Student: A cysteine sits among the loops of this site on 2,3,4,5-tetrahydropyridine-2,6-dicarboxylate N-succinyltransferase, the target of an 83-residue minibinder.

The target sequence is: MPSYVNIGAFVDEGTMVDTWATVGSCAQIGKHVHLSGGVGIGGVLEPVQAAPVIIEDNCFIGSRAIVVEGVRVEEEAVLGANVVLTASTKIFDVSGSSRVEYKGIIPARSVVIPGTYAKQFPAGEFHVPCALIIGKRKESTDKKTSLNNALRENNVAV

The starting binder is: MRHYVLDPRLGRRAEAIVERYRGYFEGIRVVALNVYDDDTGESRDILFLIVKRKKRSKNRRYYDYEEASTLEEFEEAVRRFAQ

Modelled complex:
């Protein structure tokens, strides 16, 4: 199965690195993580950054999700397919009655999907990608089940 | 163009430091690299310190890291993380 773990990266016990997943230089992947097919975990080498990407224990990283630029995904988080996290990606927690914003970090147990937000440019309004925290992983449930429950509760198809 | 290679001699010396402090952490690792830039001719050492603490707390990250340029800086960082 083609997958790649680059110089200085570490993948802890029980972690699945699925087909075409890559773990970039010096990235640290915790125990019992699932890196689904086509996941890209960025390195510290391009551009040169002081911070490795860290994926903490028990996370589920959905197909073709991208985590780069020293982003930290805290334990037991669930990223849906195609979530893209850079140092500058806006991360909005929309699970409550008001919006909370994070940058560079996904808090523990968060369930995250791709989203967009409206932004005004001189050329008009356009919609820019972001990440949405739509709920929390339930303590006793499977990682995939938590994602499906959060999607259903929010009437969102992925 | 930049070239990144493991530096085994620097790595072994840094690992000796890691071994003295291993008991303070659930996990501790060092990655010792030499970075050489073809375009500028500049070369520098990088020591990445990565720790996994024994428990999560309010004031300290569970996984933490720091970059150092020398063994002295590296050992200082290890001591700070162990506190």
């Amino acid at each position: 199965m083609p997958s790649y773990v680059n110089i200085g990266a570490f993948v802890d016990e029980g972690t699945m690195v699925d087909t075409w997943a890559t773990v970039g230089s010096c990235a640290q992947i915790g125990k019992h993580v699932h890196l689904s097919g086509g996941v890209g975990i960025g390195g510290v080498l391009e551009p040169v950054q002081a911070a490795p990407v860290i994926i903490e224990d028990n996370c589920f990283i959905g197909s073709r999700a991208i985590v780069v630029e020293g982003v930290r995904v805290e334990e037991e988080a669930v990223l849906g397919a195609n979530v893209v996290l850079t140092a500058s990606t806006k991360i909005f927690d929309v699970s409550g009655s008001s919006r909370v914003e994070y940058k560079g970090i996904i808090p523990a147990r968060s369930v995250v999907i791709p989203g967009t937000y409206a932004k005004q440019f001189p050329a008009g309004e356009f919609h820019v990608p972001c990440a949405l925290i739509i709920g929390k992983r339930k303590e006793s449930t499977d990682k995939k089940t938590s994602l499906n429950n959060a999607l259903r509760e929010n009437n969102v198809a992925v | 163009m930049r070239h990144y290679v493991l530096d085994p001699r620097l790595g072994r010396r840094a690992e000796a430091i890691v071994e003295r402090y291993r008991g303070y952490f659930e996990g501790i690792r060092v990655v010792a690299l030499n970075v050489y830039d073809d375009d500028t001719g500049e070369s520098r050492d990088i020591l990445f310190l990565i720790v996994k603490r024994k428990k999560r707390s309010k004031n300290r990250r569970y996984y933490d890291y720091e970059e150092a340029s020398t063994l002295e800086e590296f050992e200082e960082a290890v001591r700070r993380f162990a506190q």

How should I read the variants?

Tutor: Every structure here is computed, and every binding outcome is inferred from those models without measurement. Each variant is built on the reference, the best design so far, and compared with it. Residues belong to the binder unless marked as the target's.

Student: Asp64 grazes target Arg72, and Tyr65 rests on target Ala51, Pro52 and Ile54. Is D64L+Y65S positive, negative or null for affinity?

Tutor: Null, most likely, by prediction. Leu64 makes only glancing contact, while Ser65 hydrogen-bonds to target Arg72, perhaps offsetting the lost ring.

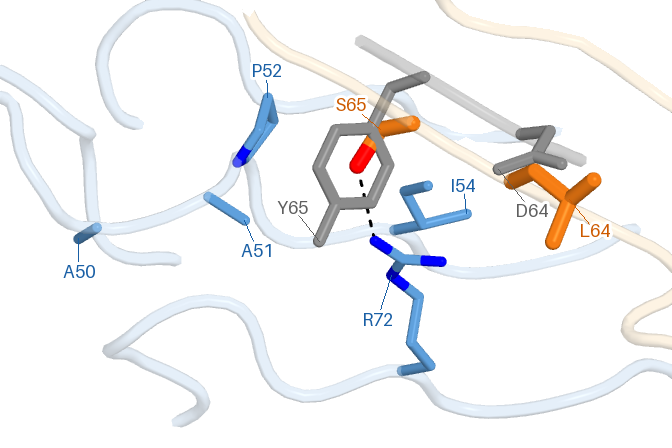
D64L+Y65S is shown near target Pro52, Ile54 and Arg72, with old side chains gray, new ones orange and target residues blue. Each close-up shows one of several predicted models, with close polar atoms joined by dashes; some don't hold up in repeat predictions, and the text doesn't count them.

Student: Arg2 lies against target Val48, and Leu6 against target Ile7. Does R2K+L6K sacrifice binding strength?

Tutor: No, predicted strength is about preserved. Both lysines only brush those partners, suggesting that neither original contact contributes much.

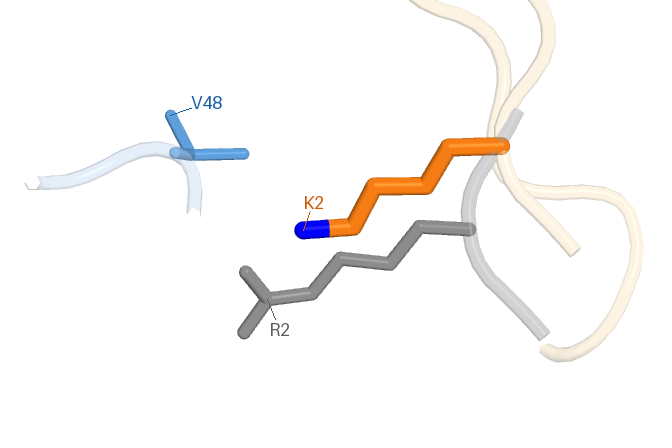
R2K is shown beside target Val48.

Student: Val31 meets target Gly8. Tyr63 covers target Ile54 and Glu56 and hydrogen-bonds to target Asp57 and the Arg72 backbone. Your verdict on V31S+Y63R: tighter, looser or the same?

Tutor: Looser, by prediction. The binder has no reliable placement, so there are no new contacts to read. Both mutations make a packing side chain more polar, and either could be responsible.

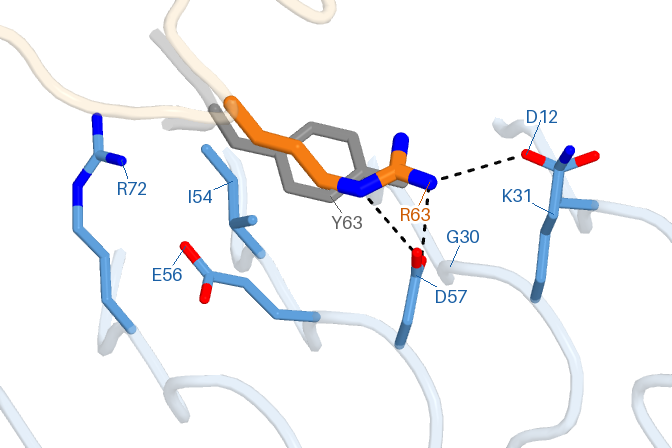
Y63R is shown with target Ile54, Glu56, Asp57 and Arg72.

Student: Back to Arg2 and Leu6, on target Val48 and Ile7. Would R2L+L6V be a gain or a loss for binding?

Tutor: Neither one, in the models. Leu2 and Val6 keep the same nonpolar partners. With lysines also tolerated, these positions seem permissive.

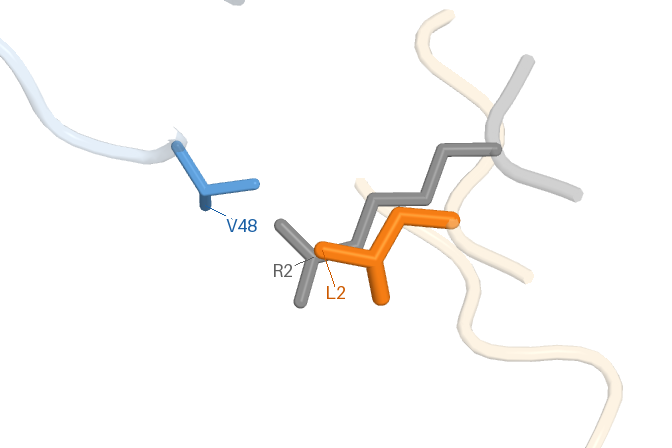
R2L is shown beside target Val48.

Student: Lys52 forms a salt bridge with target Asp57 but sits near target Lys31, also positive. Asp64 skims target Arg72. How does K52Y+D64N rate for affinity?

Tutor: The prediction is null. Neither new residue holds a steady contact. The binder shifts, and new interactions, including a salt bridge from Arg29 to target Asp12, may compensate.

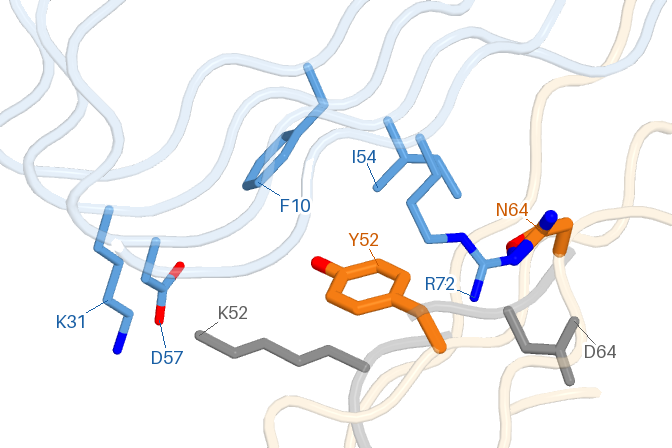
K52Y+D64N is shown with target Lys31, Asp57 and Arg72.

Student: Tyr4 hardly reaches target Ile7 and Leu45, while Tyr63 has its packing and its hydrogen bond to target Asp57. Does Y4M+Y63M sacrifice strength?

Tutor: No, predicted strength improves, and this becomes the reference. Met4 settles against target Val44. Met63 keeps the contacts with target Ile54, Glu56 and the Arg72 backbone, while Tyr62 takes over the bond to target Asp57. Flexible methionine may fit these surfaces better than a rigid ring, though neither mutation can be credited alone.

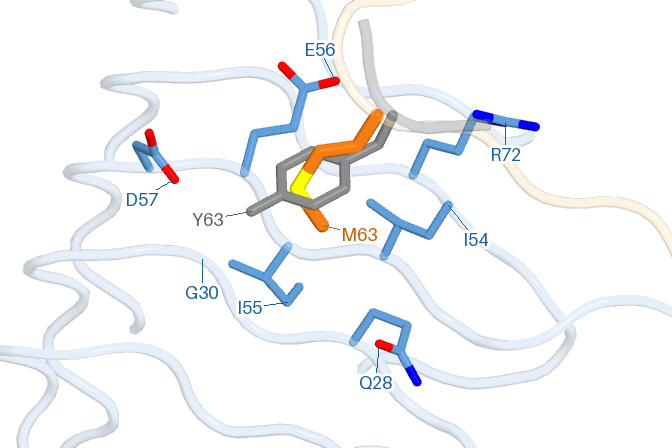
Y63M is shown with target Ile54, Glu56, Asp57 and Arg72.

Student: Arg61 leans on target Arg72 despite their like charges, and pairs with target Glu74. Tyr62 contacts target Glu56 and Asp57. Is R61W+Y62N tighter, looser or the same?

Tutor: Looser, as modelled. Trp61 lies against target Arg72 and Ile105, but the salt bridge is gone, and Asn62 lacks the bond to target Asp57. The new packing may not repay those polar losses.

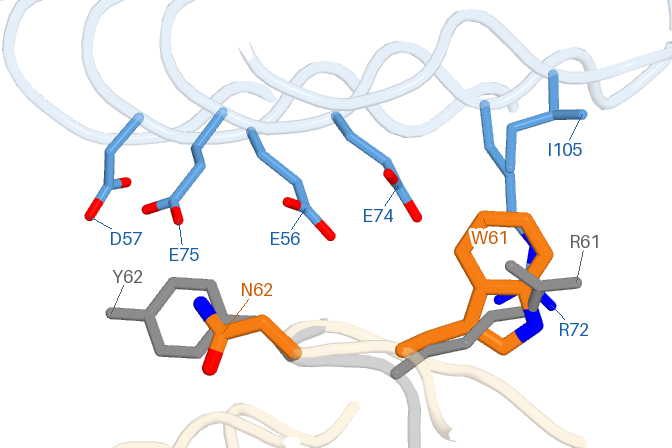
R61W+Y62N is shown with target Asp57, Arg72, Glu74 and Ile105.

Student: Arg44 brushes target Val48, and Arg56 forms salt bridges with target Glu56 and Glu74. Would R44E+R56E be a gain or a loss?

Tutor: Neither is predicted. Both glutamates lack a lasting contact, so those bridges appear dispensable, perhaps because water competes for the charges.

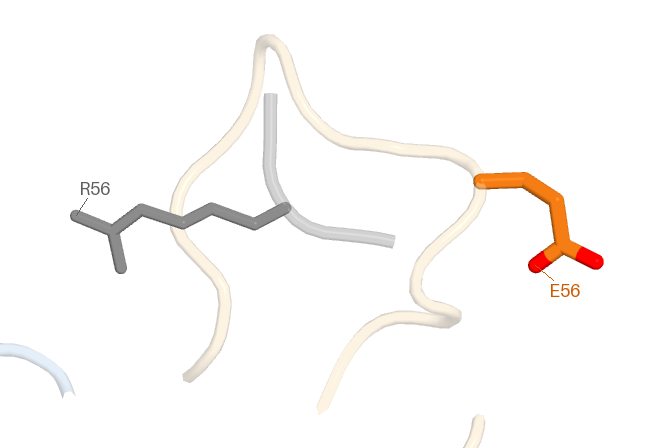
R56E is shown with the old binder laid onto the new pose.

Student: Arg29 lies against target Phe10 and hydrogen-bonds to target Gln28, while Arg44 just reaches target Val48. Rate R29M+R44K for affinity.

Tutor: Strongly negative, by prediction, with no dependable bound arrangement. Methionine cannot donate arginine's side-chain hydrogen bonds, and position 44 has tolerated a charge reversal. That makes R29M the likelier cause, although it is not isolated.

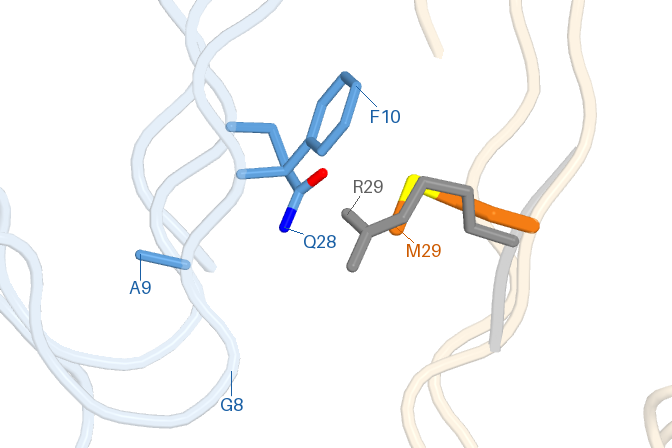
R29M is shown with target Phe10 and Gln28.

Student: Tyr65 now touches target Ala51, Pro52, Ile54 and Arg72, and Glu67 grazes target Ala50. Does Y65W+E67R sacrifice strength?

Tutor: No, computed strength improves, and both mutations join the reference. Trp65 covers target Ala51, Pro52 and Ile54, while Arg67 hydrogen-bonds to the target backbone at Val48, Gln49 and Ala50. A broader ring plausibly suits the nonpolar patch, and arginine can donate to backbone carbonyls where glutamate cannot. Either or both may help.

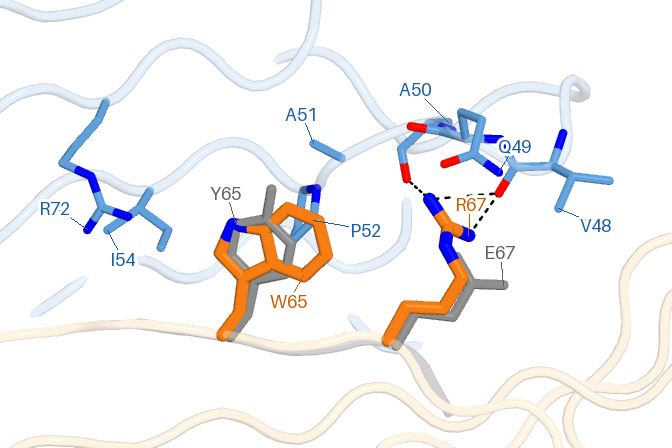
Y65W+E67R is shown with the target loop from Val48 to Pro52.

Student: Ile50 touches target Gln28, and Tyr62 still contacts target Glu56 and Asp57. What is the verdict on I50F+Y62R?

Tutor: Tighter in the prediction, making this the reference. Phe50 spans target Cys26, Gln28 and Pro52, whereas Arg62 only skims target Glu56 and Glu75. Glu26 also gains a salt bridge to target Lys31. The ring may fill space that isoleucine leaves open, though the pair shares the credit.

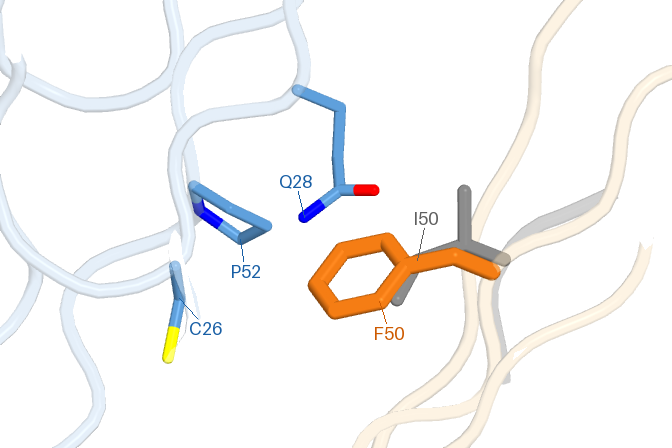
I50F is shown with target Cys26, Gln28 and Pro52.

Student: Phe50 occupies that patch, and Lys52 bridges target Asp12 and Asp57. Would F50Y+K52N be a gain or a loss?

Tutor: A large predicted loss. Tyr50 hydrogen-bonds to the backbone of target Cys26 but no longer packs against that residue. Asn52 trades the salt bridges for a hydrogen bond to target Asp12. Since Lys52 was replaced earlier without evident cost, I suspect the added hydroxyl fits poorly, but both changes could matter.

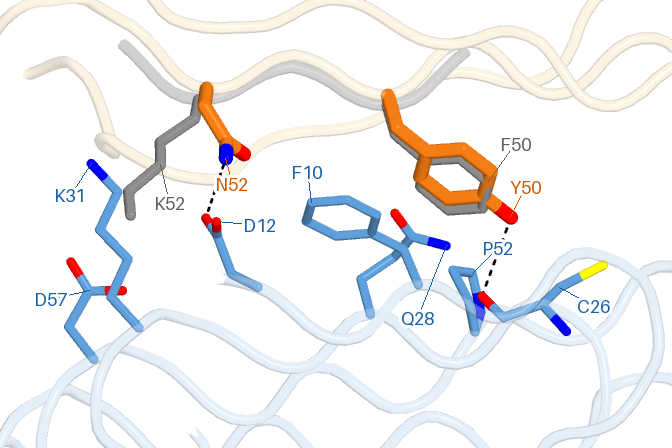
F50Y+K52N is shown with target Asp12, Cys26, Gln28 and Asp57.

Student: Take Phe50 on that patch again, with Arg67 bonded to the target backbone at Gln49 and Ala50. Is F50I+R67E positive, negative or null?

Tutor: Strongly negative for predicted affinity. Both positions return to their starting residues: Ile50 reaches only target Gln28, and Glu67 scarcely meets target Ala50. This supports the combined value of the ring and the backbone bonds, without separating them.

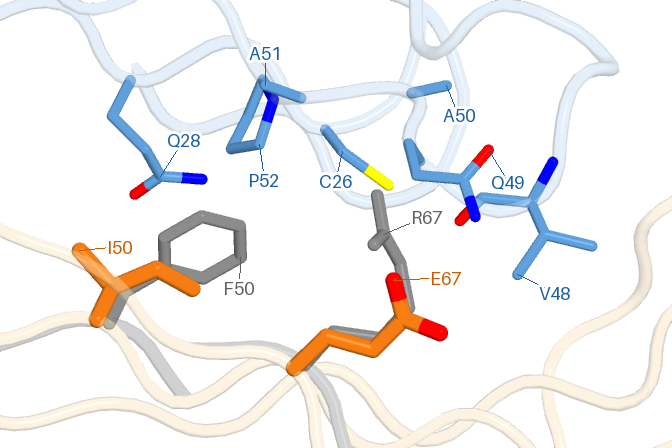
F50I+R67E is shown with target Cys26, Gln28, Gln49 and Ala50.

Student: Arg61 rests against target Arg72, with which Asp64 now forms a salt bridge. Does R61P+D64P sacrifice strength?

Tutor: No, modelled strength is roughly preserved. Pro61 still lies against target Arg72, while Pro64 hardly touches it. Removing a repulsion may balance removing an attraction.

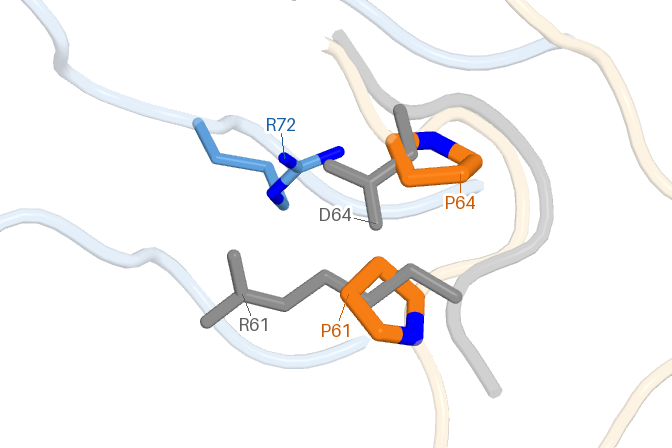
R61P+D64P is shown beside target Arg72.

Student: Arg44 skims target Val48 and Gln49, and Arg56 pairs with target Glu56, Glu74 and Glu75. Is R44Y+R56V tighter, looser or the same?

Tutor: About the same, by prediction. Neither replacement keeps a stable contact, again suggesting that these arginines add little.

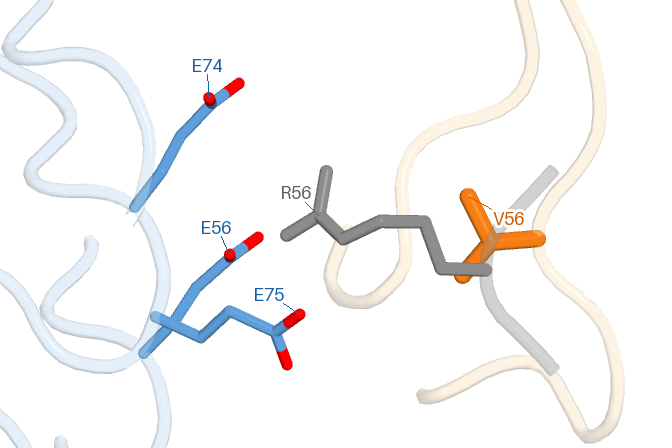
R56V is shown with target Glu56, Glu74 and Glu75.

Student: Leu33 lightly touches target Ile7 and Cys26, and Arg61 leans on target Arg72. Would L33S+R61V be a gain or a loss?

Tutor: A loss is expected. Ser33 has no consistent partner, and Val61 leaves target Arg72, merely brushing nearby acidic residues. Losing the packing that proline keeps may matter, or serine may support the binder's sheet less well.

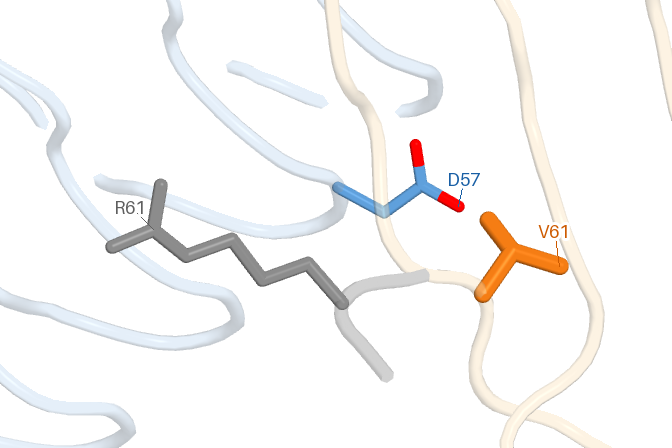
R61V is shown near target Asp57, with the old binder laid onto the new pose.

Student: With Arg56 on the target's glutamates and Arg61 on target Arg72, how does R56Q+R61L rate?

Tutor: Negative, most likely, for computed affinity. Gln56 holds no steady contact, Leu61 only grazes target Glu75, and Phe50 slips off target Cys26. Position 56 tolerates other replacements, so suspicion falls on Leu61 or the combination.

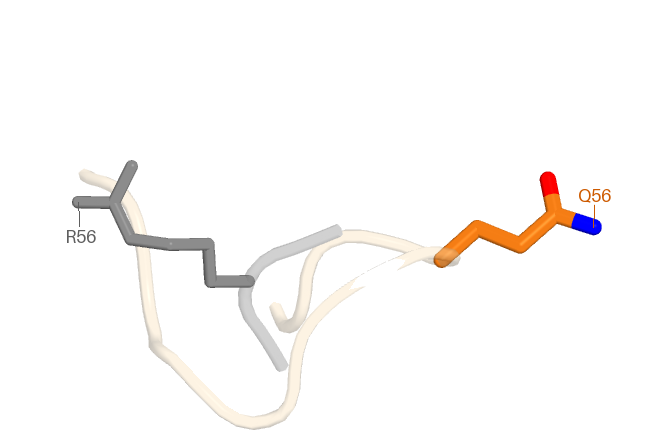
R56Q is shown with the old binder laid onto the new pose.

Student: Which design comes out best overall?

Tutor: The one carrying Y4M+I50F+Y62R+Y63M+Y65W+E67R. It is predicted to bind far better than the start, with a confidently modelled interface.

Its sequence is: MRHMVLDPRLGRRAEAIVERYRGYFEGIRVVALNVYDDDTGESRDILFLFVKRKKRSKNRRRMDWERASTLEEFEEAVRRFAQ

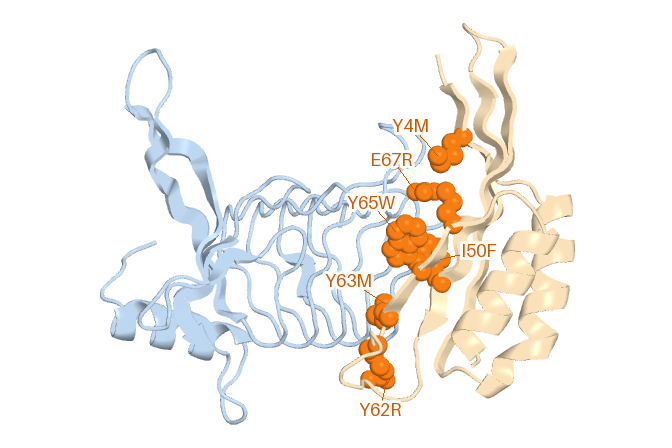
The final complex is shown with the target pale blue, the binder pale orange and side chains that differ from the start as orange spheres.

Student: So what does this target want from a binder?

Tutor: The predictions favor a sheet with a nonpolar center: Phe48 and Phe50 around target Cys26 and Pro52, Trp65 and Met63 over target Ile54, and Met4 against target Val44. Around it they favor hydrogen-bond donors, with Arg29 at target Gln28 and Arg67 at the backbone of target Gln49 and Ala50. Because the mutations come in pairs and Phe48 is never varied, individual roles remain inferences.

Positions 2, 6, 44, 56 and 64 look tolerant, even where they form salt bridges. The predictions argue against shrinking Phe50 or giving it a hydroxyl, removing the donors at 29 or 67, and making positions 31 and 63 more polar together. At 61, they favor keeping arginine or proline against target Arg72.